# Fitting a nanobody to a Bacillales MpsC domain

A protein face that mixes greasy side chains with charged ones poses an awkward problem: a binder has to cover the nonpolar patches without stranding polar groups away from water. This site, on an MpsC domain-containing protein from a Na+-translocating membrane potential-generating system of Bacillales, offered such a mixture across a β-sheet and neighbouring helical surface.

Target sequence: MEKSIQSELSSYIGRLFRDNFGKGPASVYVSIKADYVVIHLRDFLAPMERVLVSKHQNLMVEETRDLLMEELLPDIKATLRVRLDTEIDELYYDWSLSNRSGIILARINANELKEEDDYPEKDNVHEPFAE

Starting nanobody: QVQLVESGGGLVQPGGSLRLSCAASGFTISRRVMSWVRQAPGEGFEWVSSITPDGIALDGDSAKGRFTTSRDDAKNTLYLQMSNLQPEDTGVYYCATMKAFGVSGGSSSWGQGTQVTVSS

Numbering runs sequentially along each chain, not by an antibody scheme. Every structure and outcome here was computed, and none was confirmed by experiment. Each round tested swaps on the reference, meaning the best design so far. The first reference was the starting nanobody, which the model could not place reliably on the target.

## Round 1: V33L + L58V

Binder V33 in CDR1 grew by a carbon and L58 in CDR2 lost one; neither had known contacts. The result was a poorer predicted binder. Its placement stayed uncertain, so contacts could not explain the drop.

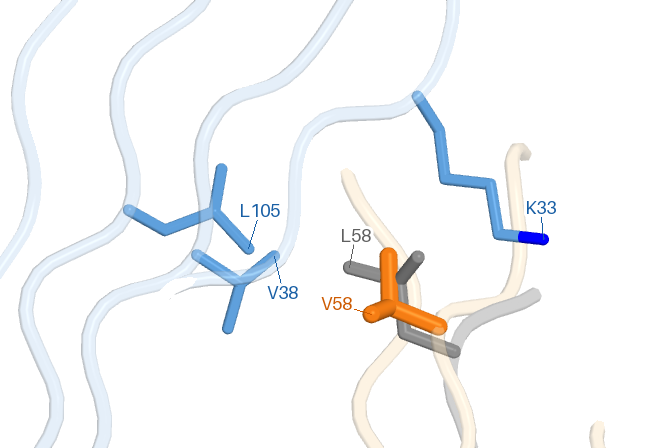
L58V near target K33, V38 and L105, with the old side chain gray, the new one orange and target residues blue. Dashes in these pictures mark polar contacts in a single prediction; the discussion ignores those that don't recur across predictions.

## Round 2: T52V + M98L

These swaps removed a hydroxyl from CDR2 and replaced a flexible CDR3 methionine with branched leucine, at positions with no established partners. Predicted binding was essentially unchanged. No dependable pose emerged, and the starting design remained the reference.

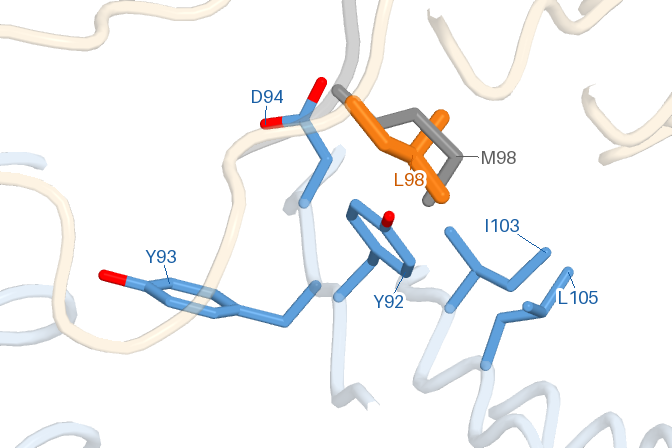
M98L beside target Y92, Y93, D94, I103 and L105.

## Round 3: V33I + D54G

With no contacts yet assignable, binder V33 gained a carbon and D54 in CDR2 lost its acidic side chain. This pair made a poorer predicted binder. The model still could not settle on an arrangement, leaving the cause open.

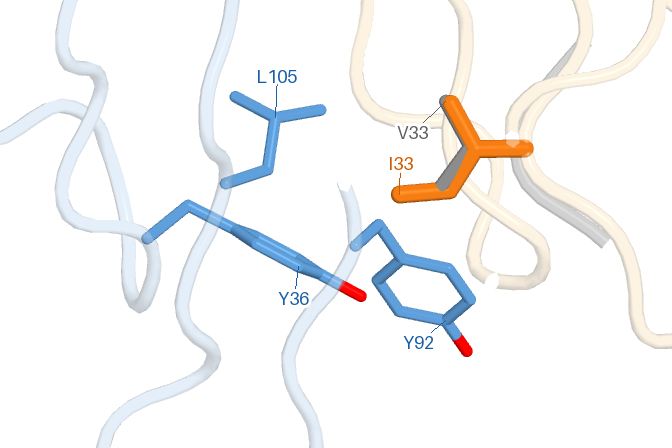
V33I with target Y36, Y92 and L105.

## Round 4: P53E + M98K

Charges replaced the rigid CDR2 proline and the nonpolar CDR3 methionine, both without known partners. The variant was a poorer predicted binder and again lacked a trustworthy pose. Charges are costly to bury, but nothing showed whether that happened here.

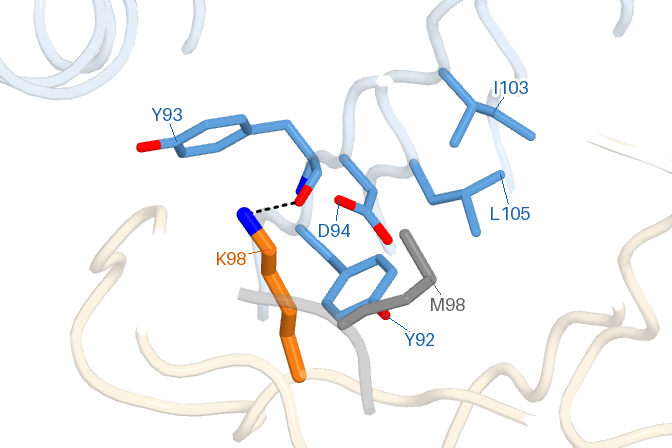
M98K near target Y92, Y93, D94, I103 and L105.

## Round 5: T52S + F101M

Binder T52 lost a methyl group and F101 in CDR3 traded its ring for a flexible chain. Neither had defined contacts. The variant was neither a better nor a poorer predicted binder to any real degree. With docking still unresolved, this said little about either position.

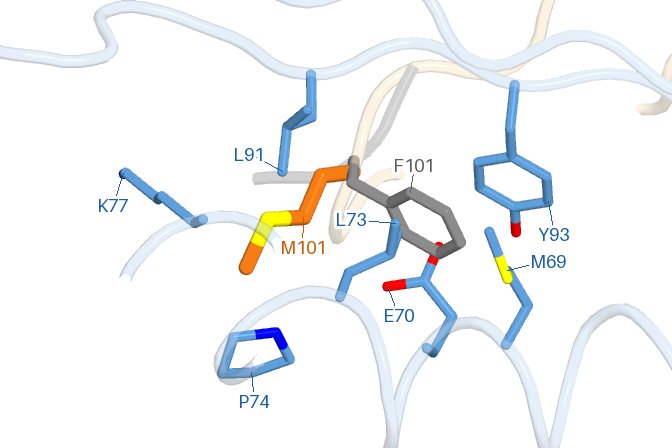
F101M among target E70, L73, P74, L91 and Y93.

## Round 6: K99Y + G102F

Aromatic rings replaced a lysine and a glycine in CDR3, whose partners were unknown. A poorer predicted binder resulted. The added nonpolar surface brought no reliable pose, and the starting design stayed in place.

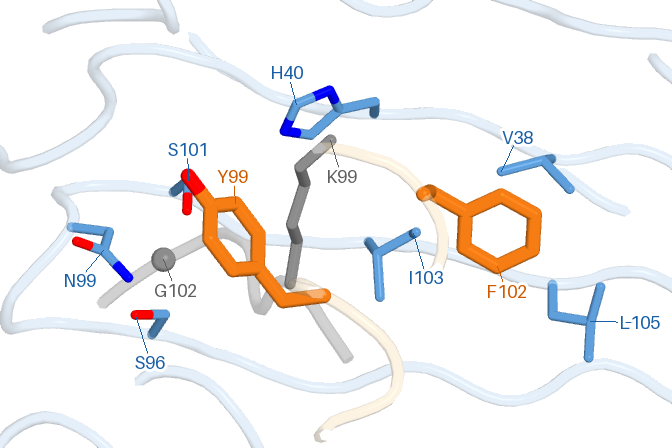
K99Y + G102F with target V38, H40, I103 and L105, the old binder overlaid on the new pose.

## Round 7: S50M + K99R

Binder S50 in CDR2 became a longer, nonpolar methionine, while K99 kept its charge as arginine. Neither old residue had assignable contacts. This was a far better predicted binder and became the reference.

A credible pose now appeared. M50 rested against target I103, while R99 formed a salt bridge with D66 and packed against Y93. Its backbone also hydrogen-bonded to that of Y93, as strands do when pairing. Arginine's broad guanidinium group may have engaged the acid better than lysine could, though the two swaps shared the credit.

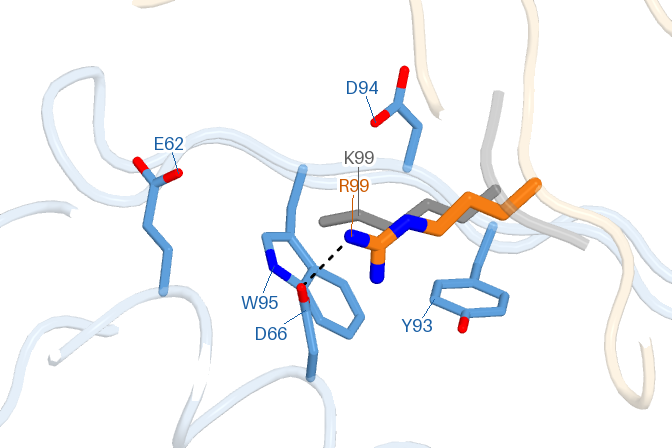
K99R with target E62, D66, Y93, D94 and W95.

## Round 8: R99L + A100I

Binder R99 had held target D66 and Y93, and its CDR3 neighbour A100 had touched Y92. Making both into large aliphatic residues gave a poorer predicted binder, so the reference stood.

L99 preserved the packing and backbone bond with Y93, and I100 still met Y92. The D66 salt bridge was gone, the likeliest cost, although isoleucine's bulk could also have mattered.

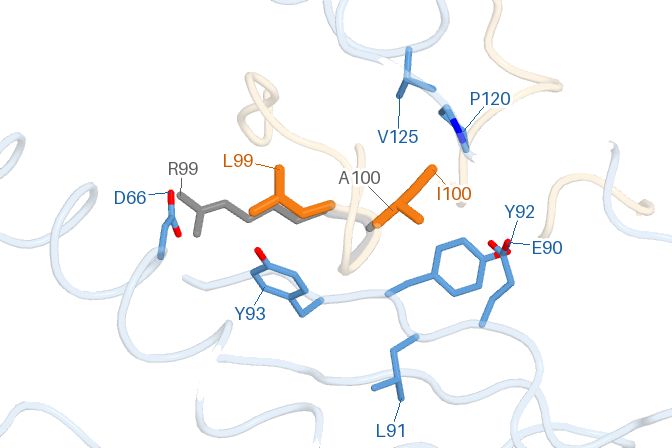
R99L + A100I with target D66, L91, Y92 and Y93, the old binder overlaid on the new pose.

## Round 9: I29F + M50S

Binder I29 in CDR1 had no consistent target contact, while M50, here returned to serine, had leaned on target I103. The variant proved a poorer predicted binder.

Neither new residue held the target steadily, and the nanobody shifted. Binder W47 left target D94 and picked up H40, F45 lost S96, and F101 lost P74. Binder L58 reached V38, but D54 came close to the like-charged target D35. Serine may have been too short to support the pose, or F29 may have disturbed it indirectly.

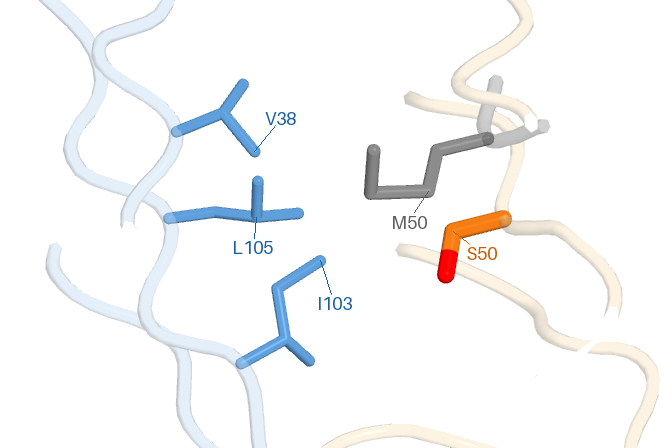
M50S beside target V38, I103 and L105.

## Round 10: M50N + A100V

Binder M50, which lay against target I103, became a shorter, polar asparagine, and A100, against Y92, became valine. Together they produced a far better predicted binder, and both were carried forward.

N50 packed against target L105, and V100 stayed on Y92. Binder T52 gained a hydrogen bond to target Y36, M98 reached L105 and F101 reached Y93, while V33 lost L105. The interface seemed to have reseated. Valine favors extended backbones and may have steadied CDR3, and asparagine's size may have suited position 50, but neither was tested alone.

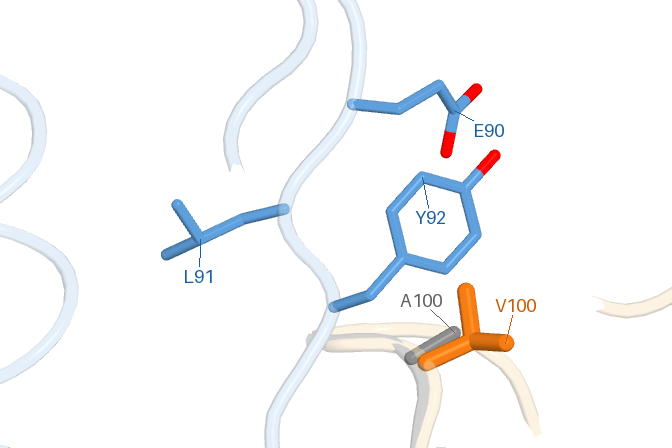
A100V next to target E90, L91 and Y92.

## Round 11: T52F + D54W

In CDR2, T52 and D54 had both hydrogen-bonded to target Y36, and D54 had formed a salt bridge with R107. Replacing them with large aromatics made a far poorer predicted binder.

The model could no longer place the nanobody reliably. Removing those polar groups while crowding Y36 probably dismantled this side of the interface.

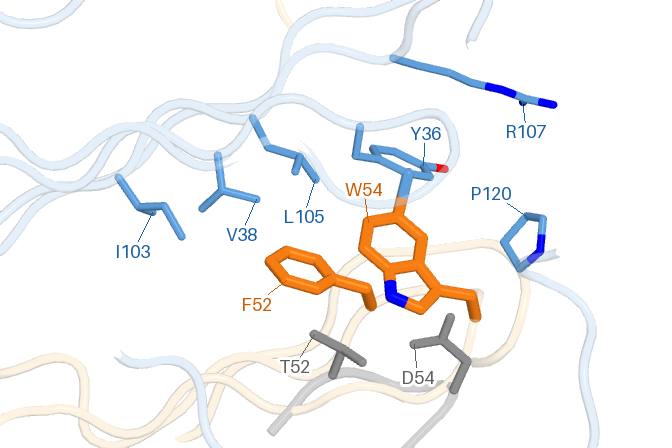
T52F + D54W with target Y36, V38, L105 and R107.

## Round 12: L58Y + F101Y

Binder L58 had packed against target K33, Y36 and L105. F101 had nestled among L73, P74, L91 and Y93, with a backbone hydrogen bond to L91. Tyrosine at both positions yielded a far poorer predicted binder.

Y58 kept L105 and reached V38 but lost K33 and Y36. Y101 retained phenylalanine's contacts and added E70. An oversized ring at 58 or a poorly accommodated hydroxyl at 101 could have been responsible, though the contacts did not fully explain so large a drop.

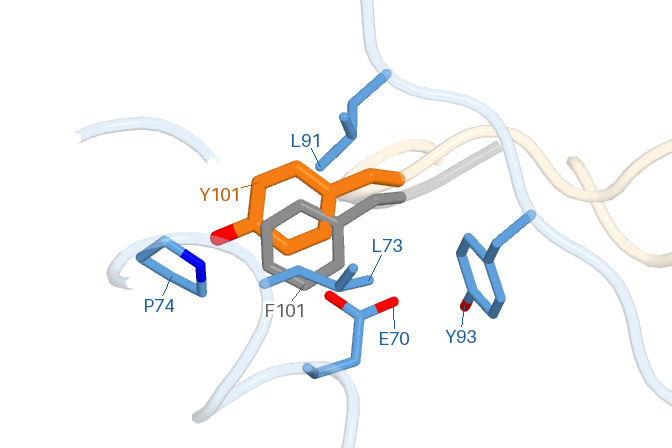
F101Y with target E70, L73, P74, L91 and Y93, the old binder overlaid on the new pose.

## Round 13: M98V + F101W

Binder M98 had spanned target Y92, Y93, I103 and L105, while F101 occupied the niche by L73, P74, L91 and Y93. Shrinking the first and enlarging the second left a far poorer predicted binder.

No dependable pose survived. Valine may have fallen short of the sheet, tryptophan may have overfilled the niche, or both.

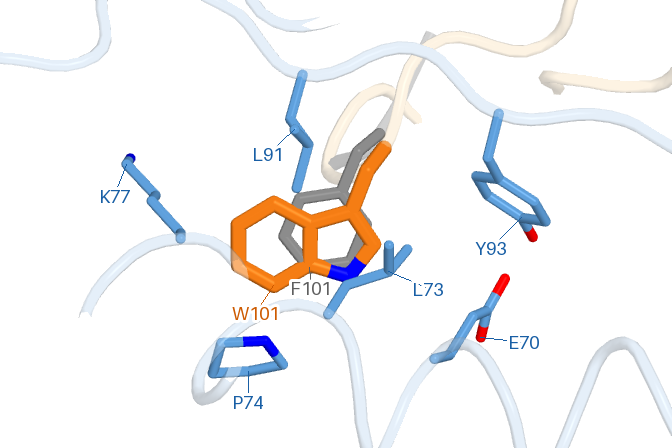
F101W among target E70, L73, P74, K77, L91 and Y93.

## Round 14: A57T + M98L

Binder A57 in CDR2 had only grazed target K33, whereas M98 sat on the patch of Y92, Y93, I103 and L105. The pair gave a better predicted binder and became the reference.

T57 made no lasting contact, L98 kept methionine's partners, and binder R99 gained a salt bridge with target E70. The less flexible leucine may have positioned CDR3 better, though an indirect effect of T57 was possible. M98L had brought no gain alongside T52V in round 2, perhaps because there was then no settled interface to refine.

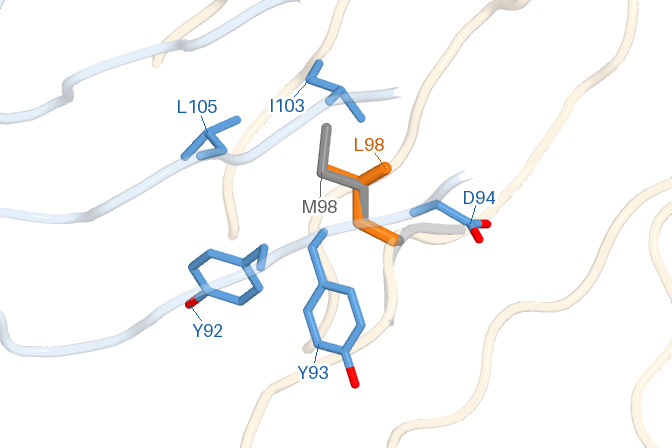
M98L against target Y92, Y93, D94, I103 and L105.

## Round 15: P53L + L58Q

Binder P53 had just brushed target Y92, while L58 now covered K33, Y36, V38 and L105. The outcome was a poorer predicted binder.

L53 remained marginal, and Q58 kept only V38. Hydrogen bonds from binder T52 to target Y36 and from binder D61 to target Y29 also disappeared. A polar amide probably suited this largely nonpolar patch less well, though losing proline could also have loosened CDR2.

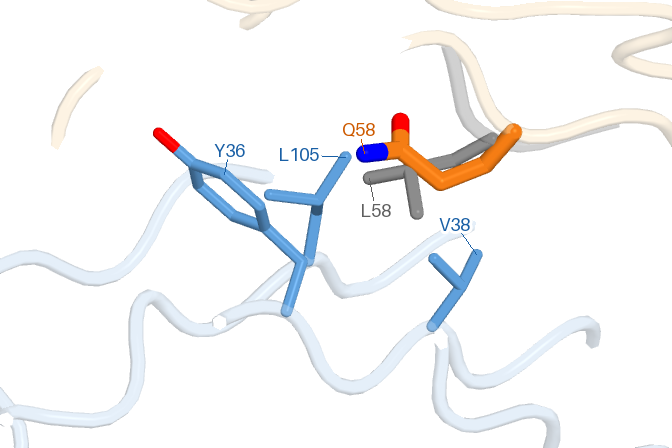
L58Q with target Y36, V38 and L105, the old binder overlaid on the new pose.

## Round 16: T52S + T97S

Binder T52 had packed against and hydrogen-bonded to target Y36, and T97 in CDR3 had made only glancing contact with D94. Removing a methyl from each made a poorer predicted binder.

Both serines kept those contacts, and binder V33 regained target L105, but the bridge from R99 to E70 was lost. The branched threonines may have helped hold the loops in shape, a role that could have gone unseen for T52 in the unsettled designs of rounds 2 and 5.

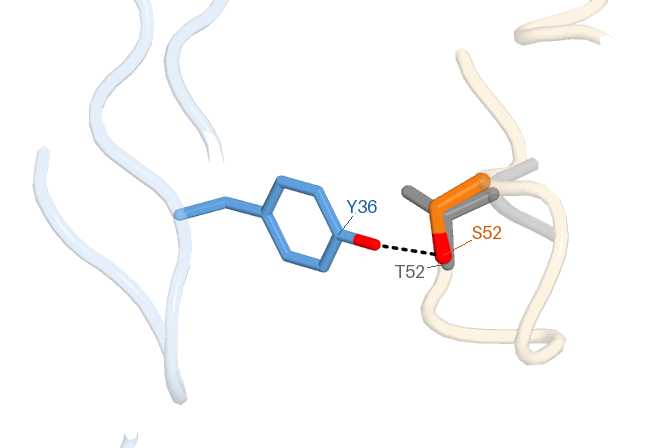
T52S beside target Y36.

## What this target wants

The round 14 design was the best overall, carrying S50N + A57T + M98L + K99R + A100V. It was a far better predicted binder than the start, with a confidently modelled interface.

Final nanobody: QVQLVESGGGLVQPGGSLRLSCAASGFTISRRVMSWVRQAPGEGFEWVSNITPDGITLDGDSAKGRFTTSRDDAKNTLYLQMSNLQPEDTGVYYCATLRVFGVSGGSSSWGQGTQVTVSS

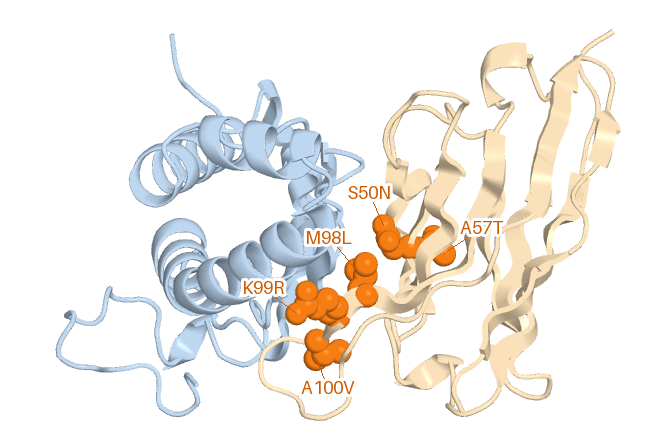
The final complex, with the target pale blue, the binder pale orange and side chains changed from the start as orange spheres.

The predictions favored a CDR3 paired backbone to backbone with target L91 and Y93. Along it, they favored leucine at binder position 98 over the nonpolar sheet patch, arginine at 99 facing D66 and E70, compact valine at 100 on Y92, and phenylalanine at 101 between helix and strand.

In CDR2, they favored asparagine at 50 against target L105, threonine at 52 and aspartate at 54 hydrogen-bonding to Y36, and leucine at 58 across K33, Y36, V38 and L105. Untested framework residues completed the modelled interface: binder F45 and W47 packed around target S96 and I103 respectively, while Q39, D61 and W110 hydrogen-bonded to target N99, Y29 and D94.

Because swaps came in pairs, each preference remained an inference. The predictions argued against removing the charge at 99, putting bulky rings at 52 and 54, enlarging F101, replacing L58, or trimming positions 50, 52 and 98 to serine or valine.